# Antibody Fv variants against an Acidobacteriota decarboxylase domain protein

The target is an oxo-4-hydroxy-4-carboxy-5-ureidoimidazoline decarboxylase domain-containing protein from Acidobacteriota.

Target sequence: MYNSHVTKKRIYNKLAWLNELPREEAIYVFTECSGSQAWAEAMADARPFPMLEQLFTRAEEMANDTDFSQIEKRLAAVLER

Starting Fv, numbered sequentially along each chain: VH: QVQLQESGPGLVKPSETLSLTCTVSGFSVSSNNWHWVRQAPGKGLEWLGVIKYTGSTTYNTPFTSRLTISVDTSKNQFSLKLSSVTAADTAVYYCARQSLDTFDHWGQGTLVTVSS VL: EIVLTQSPDFQSVTPKEKVTITCRASQSVGTSLHWYQQKPDQSPKLLIKHASKLESGIPSRFSGSGSGTDFTLTINSLEAEDAATYYCQQSDDLPWTFGQGTKLEIK

A model of the two together, with the target as the first chain:
Amino acid sequence: MYNSHVTKKRIYNKLAWLNELPREEAIYVFTECSGSQAWAEAMADARPFPMLEQLFTRAEEMANDTDFSQIEKRLAAVLER
Amino acid sequence: QVQLQESGPGLVKPSETLSLTCTVSGFSVSSNNWHWVRQAPGKGLEWLGVIKYTGSTTYNTPFTSRLTISVDTSKNQFSLKLSSVTAADTAVYYCARQSLDTFDHWGQGTLVTVSS
Amino acid sequence: EIVLTQSPDFQSVTPKEKVTITCRASQSVGTSLHWYQQKPDQSPKLLIKHASKLESGIPSRFSGSGSGTDFTLTINSLEAEDAATYYCQQSDDLPWTFGQGTKLEIK
């Protein structure tokens, strides 16, 4: 009902797009998620992310910060746009 | 400032190969993804394909067997070859720079006519 | 492949009036929908990105709205220089595709 196969296909296509951005554009997108240049560079350099789980797991590992929930929300919004 | 300029023959014979080059200035061709788009006279825009900064390419389905996009980093150029052309391939051909998922810079376009 | 259908194909409009152009996608594209302006004998020019974000340097009389399958480009108080053909483009799935275009003429 929620999260249909059409929604999942669209999100996986956006993951492929994110994996295929040039490094500087990927850094720009990731910086919008956290405000941290260091985190954004680490995320850009950890690509490709083969699945959504790996994307969000790596995002959390690199956050080191107690407030991953805002990063998670903004990262999910990138995949929805 | 970034500029793109298409070049190549304006007239191509049927069954031959259409070959165009996009010269990029103000930006490194190796640092972005680059696209070809065409427009038949009086018609709309048709996406042909992309070459990514990694060297990977993706082509629109009708063109997968005939289209090759390549990069020459020493000349800061990327190129299009379309084999086995017919009159249906007559169009203005544009090169374009990708910015995130849009086309923010375009060449001025070059008309290629396929005619005996 | 995602088909984009624009409406109308052609519109003749009086200066200073409001113009609305629509784009309908054959399946949801989220907000991955962009608008271009093409004047005669010129290359396309990016106007609106991600459904509603105005590109730098574009006059504020241009705006965009929508998500999913239904999108609108609006020109609030049309100017003579806005005579052009307008295209929507989706980037949700490859191949990226364009609408068929909407030609605006000034009366």

All structures, and all gains and losses in binding, are computational estimates rather than measurements.

## 1. Heavy-chain K52H and light-chain D92E

If heavy-chain K52H and light-chain D92E are made, binding is predicted to be far poorer than for the starting design, which remains the current lead. K52 in CDR-H2 forms a salt bridge with target E20, as D92 in CDR-L3 does with target R10. Histidine is shorter than lysine and mostly neutral, so it may lose its bridge, while glutamate keeps the charge but adds length. The variant has no reliable bound model to confirm either effect.

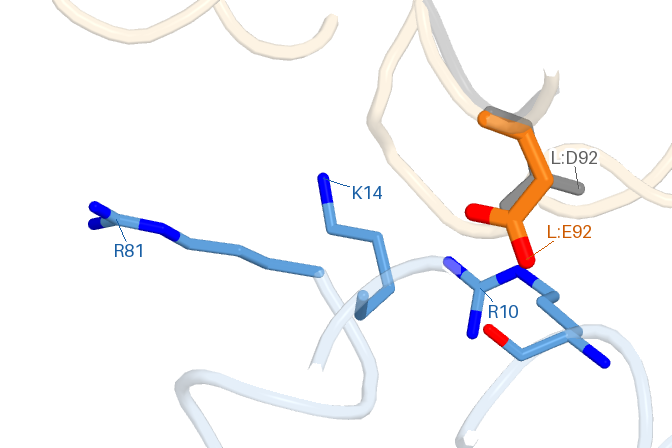
Light-chain D92E, overlaid on the lead's pose near target R10, K14 and R81, with the old side chain gray, the new one orange and target residues blue. Here and below, any dashes link polar atoms that lie close in one sampled model; the text counts only contacts that most of the models share.

## 2. Heavy-chain N33F and S99E

Here heavy-chain N33F and S99E are evaluated, and the result is a much looser predicted binder than the current lead. N33 in CDR-H1 hydrogen-bonds to the backbone of target E20 and rests against P22, while S99 in CDR-H3 only grazes target E25. The variant cannot be placed with confidence, but phenylalanine cannot make that hydrogen bond, and glutamate may repel E25.

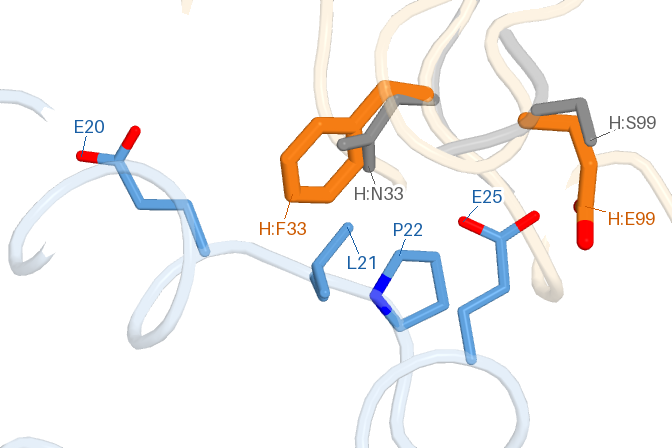
Heavy-chain N33F and S99E, overlaid on the lead's pose near target E20, P22 and E25.

## 3. Heavy-chain L100D and light-chain D92E

With heavy-chain L100D and light-chain D92E, predicted affinity decreases sharply. L100 in CDR-H3 lies against target W17, L21 and E25, and its backbone hydrogen-bonds to W17 and E25. Aspartate probably suits neither the nonpolar surface nor the neighboring acid. No dependable complex emerges, and a disturbed salt bridge between light-chain 92 and target R10 could also contribute.

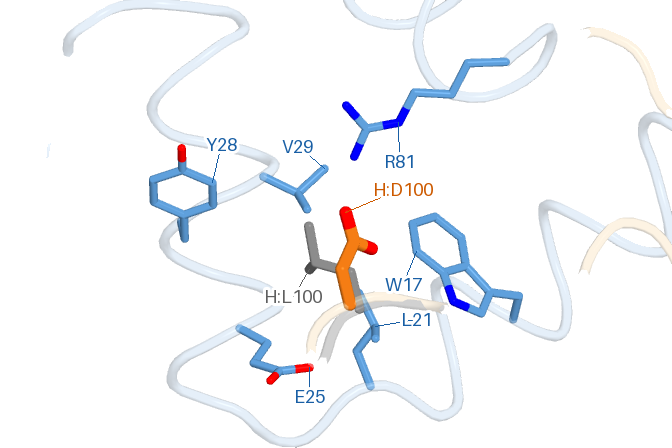
Heavy-chain L100D, overlaid on the lead's pose near target W17, L21, E25 and Y28.

## 4. Heavy-chain K52E and light-chain K53Q

If heavy-chain K52E and light-chain K53Q are introduced, binding is expected to be much poorer. Light-chain K53 in CDR-L2 has no consistent contact with the target, whereas heavy-chain K52 pairs with target E20. Turning that attraction into repulsion is the likelier cause, although the variant's position on the target is unresolved.

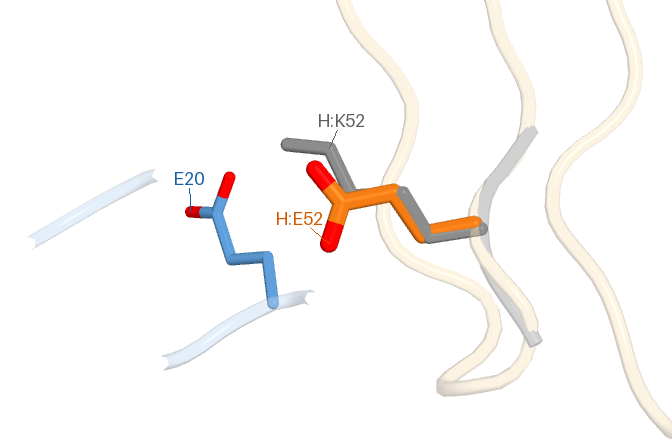
Heavy-chain K52E, overlaid on the lead's pose near target E20.

## 5. Heavy-chain N33H and Y53H

The pair under evaluation is heavy-chain N33H and Y53H, and it is predicted to bind far more loosely than the current lead. Y53 in CDR-H2 hydrogen-bonds to the backbone of target L21 and covers L21 and P22, while N33 holds the adjacent backbone of target E20. Such bonds depend on precise geometry, which either histidine could upset. The modelled complex is too uncertain to say which.

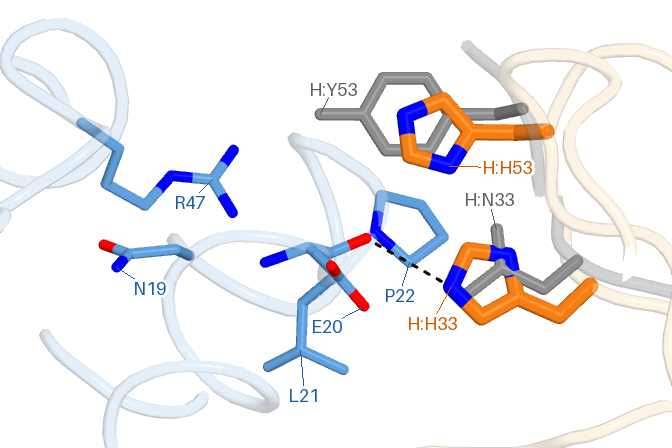
Heavy-chain N33H and Y53H with target E20, L21 and P22.

## 6. Heavy-chain Y53D and light-chain K53Y

Computed affinity drops steeply for the variant carrying heavy-chain Y53D and light-chain K53Y. Aspartate removes the ring that covers target L21 and P22 and brings a negative charge near target E20, which plausibly explains the loss. Light-chain K53 has no stable contact to lose, but without a trustworthy bound model, an effect of its replacement cannot be excluded.

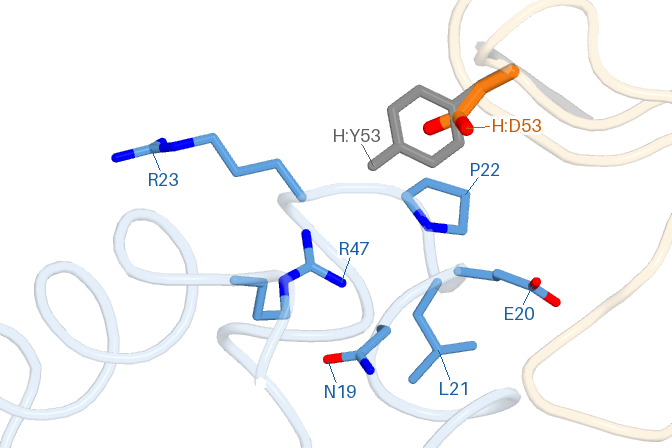
Heavy-chain Y53D, overlaid on the lead's pose near target E20, L21 and P22.

## 7. Heavy-chain N33R and light-chain T31D

If heavy-chain N33R and light-chain T31D are made, far poorer binding is predicted. Arginine may be too long to reproduce the close fit of N33 against target E20 and P22. T31 in CDR-L1 only brushes target R81. No convincing binding mode is found, so the share of each substitution is unclear.

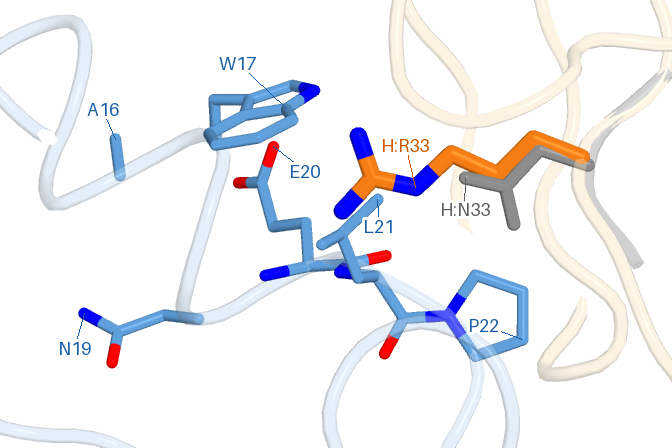
Heavy-chain N33R, overlaid on the lead's pose near target W17, E20 and P22.

## 8. Heavy-chain D101S and light-chain S32R

This variant tests heavy-chain D101S with light-chain S32R, and is modelled as a much looser binder than the current lead. D101 in CDR-H3 sits against target W17, and S32 in CDR-L1 hydrogen-bonds to target K14. The new contacts are uncertain, but serine offers W17 less surface, and arginine may be repelled by target R10, K14 and R81.

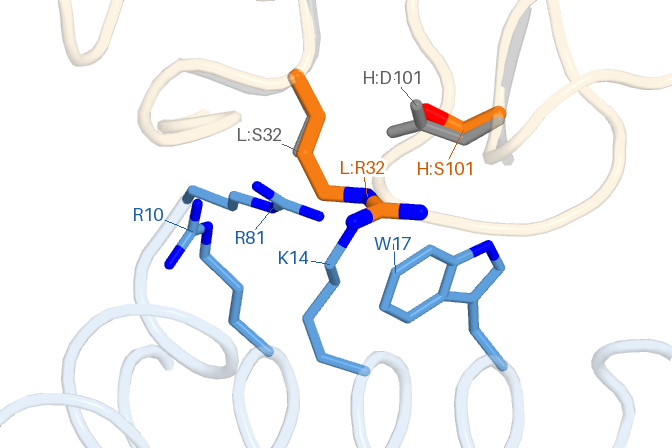
Heavy-chain D101S and light-chain S32R, overlaid on the lead's pose near target R10, K14, W17 and R81.

## 9. Heavy-chain K52R and Y53H

The heavy-chain K52R and Y53H variant's predicted affinity increases, and it becomes the current lead. R52 preserves the packing and salt bridge with target E20. H53 keeps tyrosine's contacts with target L21 and P22 and adds a hydrogen bond to the E20 backbone.

That bond may help, though the two substitutions are not separated. Since H53 is accommodated here, N33H becomes the likelier problem in variant 5.

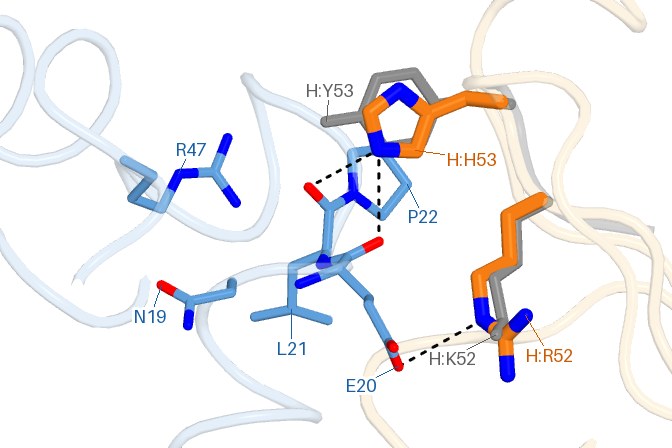
Heavy-chain K52R and Y53H with target E20, L21 and P22.

## 10. Heavy-chain S99H and L100H

If heavy-chain S99H and L100H are added, binding is expected to be far poorer than for the current lead. In that lead, L100 nestles against target W17, L21, E25 and Y28, while S99 scarcely reaches target E25. A polar, flat histidine may fit this largely hydrophobic patch less well than leucine, though the variant yields no reliable arrangement to inspect.

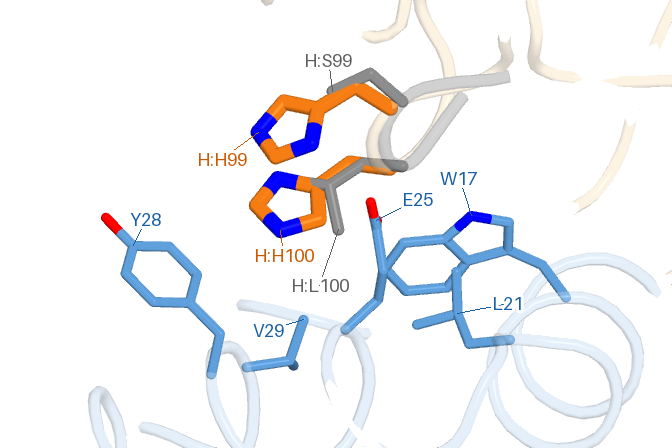
Heavy-chain S99H and L100H with target W17, L21, E25 and Y28.

## 11. Heavy-chain S99H and light-chain V29D

Here heavy-chain S99H is evaluated with light-chain V29D, giving a tighter predicted binder that becomes the current lead. H99 only grazes target E25, as serine does, and D29 in CDR-L1 keeps valine's backbone hydrogen bond to target R10. Elsewhere, light-chain H50 gains contact with target R81, while heavy-chain L100 loses its packing against target W17 and L21.

These contacts do not clearly explain the gain, though an acid near R10 may be electrostatically favorable. The tolerance of H99 points to L100H as the main liability in variant 10.

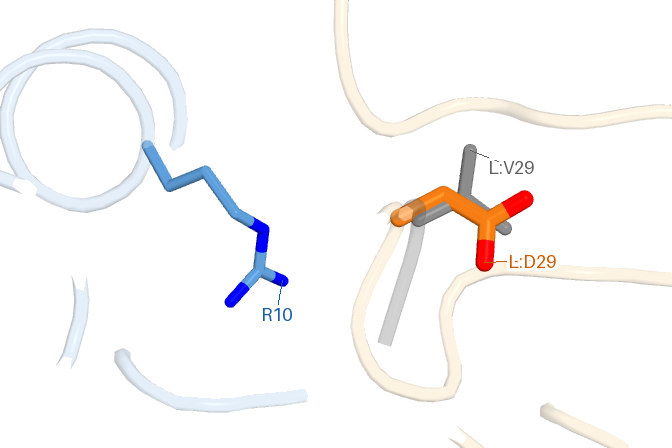
Light-chain V29D with target R10.

## 12. Heavy-chain S31Y and light-chain T31D

With heavy-chain S31Y and light-chain T31D, computed affinity decreases greatly from the current lead. Heavy-chain 31 in CDR-H1 remains at the fringe of target P22, while light-chain D31 packs more closely against target R81 than threonine does. However, the Fv shifts: heavy-chain N33 loses its hydrogen bond to the target E20 backbone, and light-chain H50 leaves R81. These losses appear to outweigh the local gain.

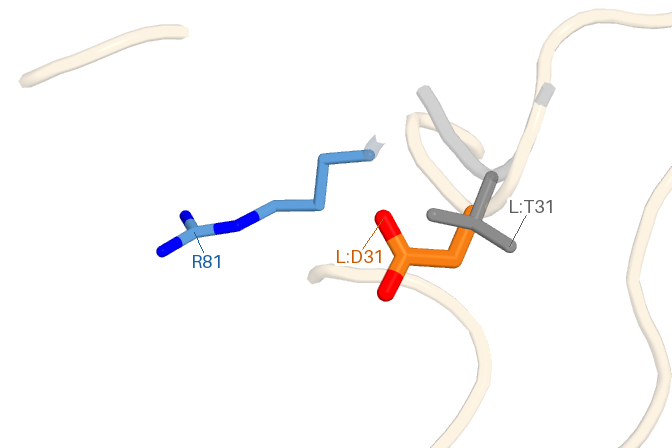
Light-chain T31D with target R81.

## 13. Heavy-chain W34M and H99S, and light-chain S32N

If heavy-chain W34M and H99S are combined with light-chain S32N, binding is predicted to be better, and this variant becomes the current lead. Heavy-chain 34 in CDR-H1 has no persistent target contact before or after, and the restored S99 just skims target E25. Like the serine it replaces, light-chain N32 hydrogen-bonds to target K14 and the R81 backbone.

The contacts change elsewhere. Heavy-chain L100 regains target W17, and heavy-chain D101 forms a salt bridge with target K14. Meanwhile, light-chain D29 loses its backbone bond to target R10, and light-chain H50 loses contact with R81. A better-seated CDR-H3 may account for the gain, but no single substitution can be credited.

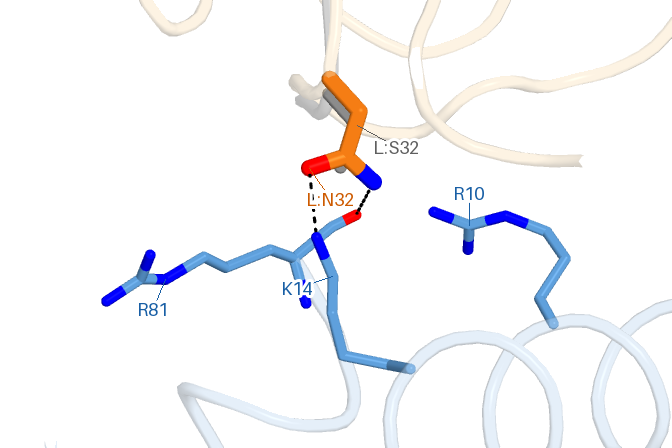
Light-chain S32N with target R10, K14 and R81.

## 14. Heavy-chain N33S, R52H and H53W

Heavy-chain N33S, R52H and H53W are evaluated together, and the result is a far looser predicted binder than the current lead. All three positions grip the target's E20–P22 stretch. Serine may fall short of the E20 backbone, histidine probably forfeits the salt bridge, and tryptophan may be too bulky beside L21 and P22. The bound structure is too uncertain to distinguish these possibilities.

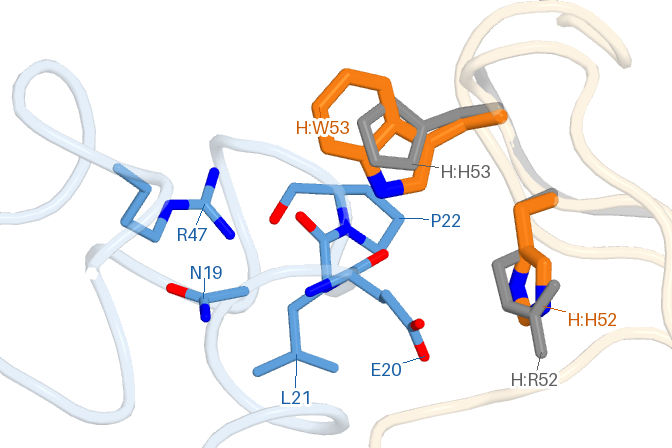
Heavy-chain R52H and H53W, overlaid on the lead's pose near target E20, L21 and P22.

## 15. Light-chain N32Q and D93L

The light-chain N32Q and D93L variant's predicted affinity decreases, so the current lead stands. The longer Q32 leans on target R81 but gives up the hydrogen bonds to target K14 and the R81 backbone. In CDR-L3, D93 forms a salt bridge with target K9 and a hydrogen bond with target N13, whereas L93 makes only glancing contact with N13. The lost polar contacts probably explain the decline.

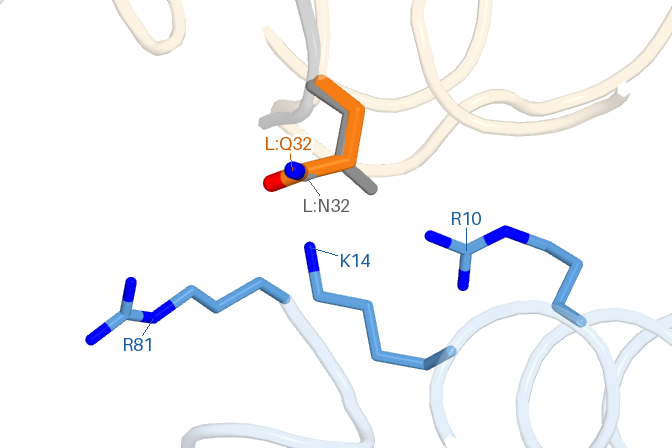
Light-chain N32Q with target R10, K14 and R81.

## The best design

Variant 13 is the best overall, with a confidently modelled interface and far better predicted binding than the start. It carries heavy-chain W34M, K52R and Y53H, and light-chain V29D and S32N.

Final sequence: VH: QVQLQESGPGLVKPSETLSLTCTVSGFSVSSNNMHWVRQAPGKGLEWLGVIRHTGSTTYNTPFTSRLTISVDTSKNQFSLKLSSVTAADTAVYYCARQSLDTFDHWGQGTLVTVSS VL: EIVLTQSPDFQSVTPKEKVTITCRASQSDGTNLHWYQQKPDQSPKLLIKHASKLESGIPSRFSGSGSGTDFTLTINSLEAEDAATYYCQQSDDLPWTFGQGTKLEIK

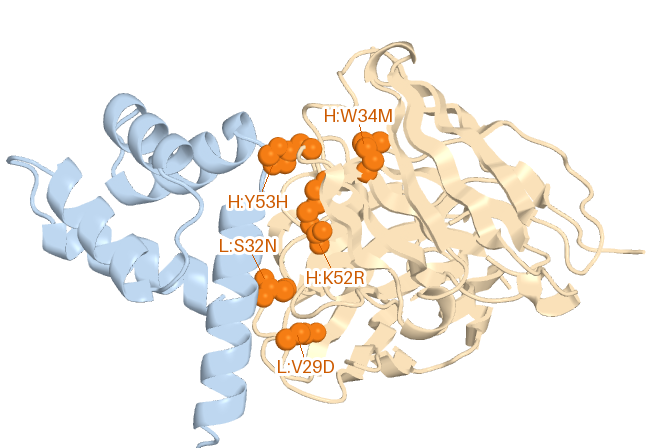
The final complex, with the target pale blue, the Fv pale orange and side chains that differ from the start as orange spheres.

## What the target wants from a binder

Along target E20–P22, the predictions favor asparagine at heavy-chain 33 to bond with the backbone, a long, positive side chain at 52 to pair with E20, and a modest hydrogen-bonding ring at 53. Arginine with histidine is the best pairing tried at 52 and 53. In CDR-H3, they favor hydrophobic L100 against target W17, L21 and Y28, and acidic D101 beside target K14 and W17.

The light chain faces a basic surface. There the predictions favor aspartates at 92 and 93, for target R10 and K9 respectively, and a small polar residue at 32, for target K14 and the R81 backbone.

They disfavor bulky residues at heavy-chain 33, loss of positive charge at 52, aspartate or tryptophan at 53, and polar residues at 100. Light-chain T31D, S32R, N32Q, D92E and D93L also appear only in variants with weaker predicted binding. Every variant combines substitutions, so each of these single-position preferences is an inference.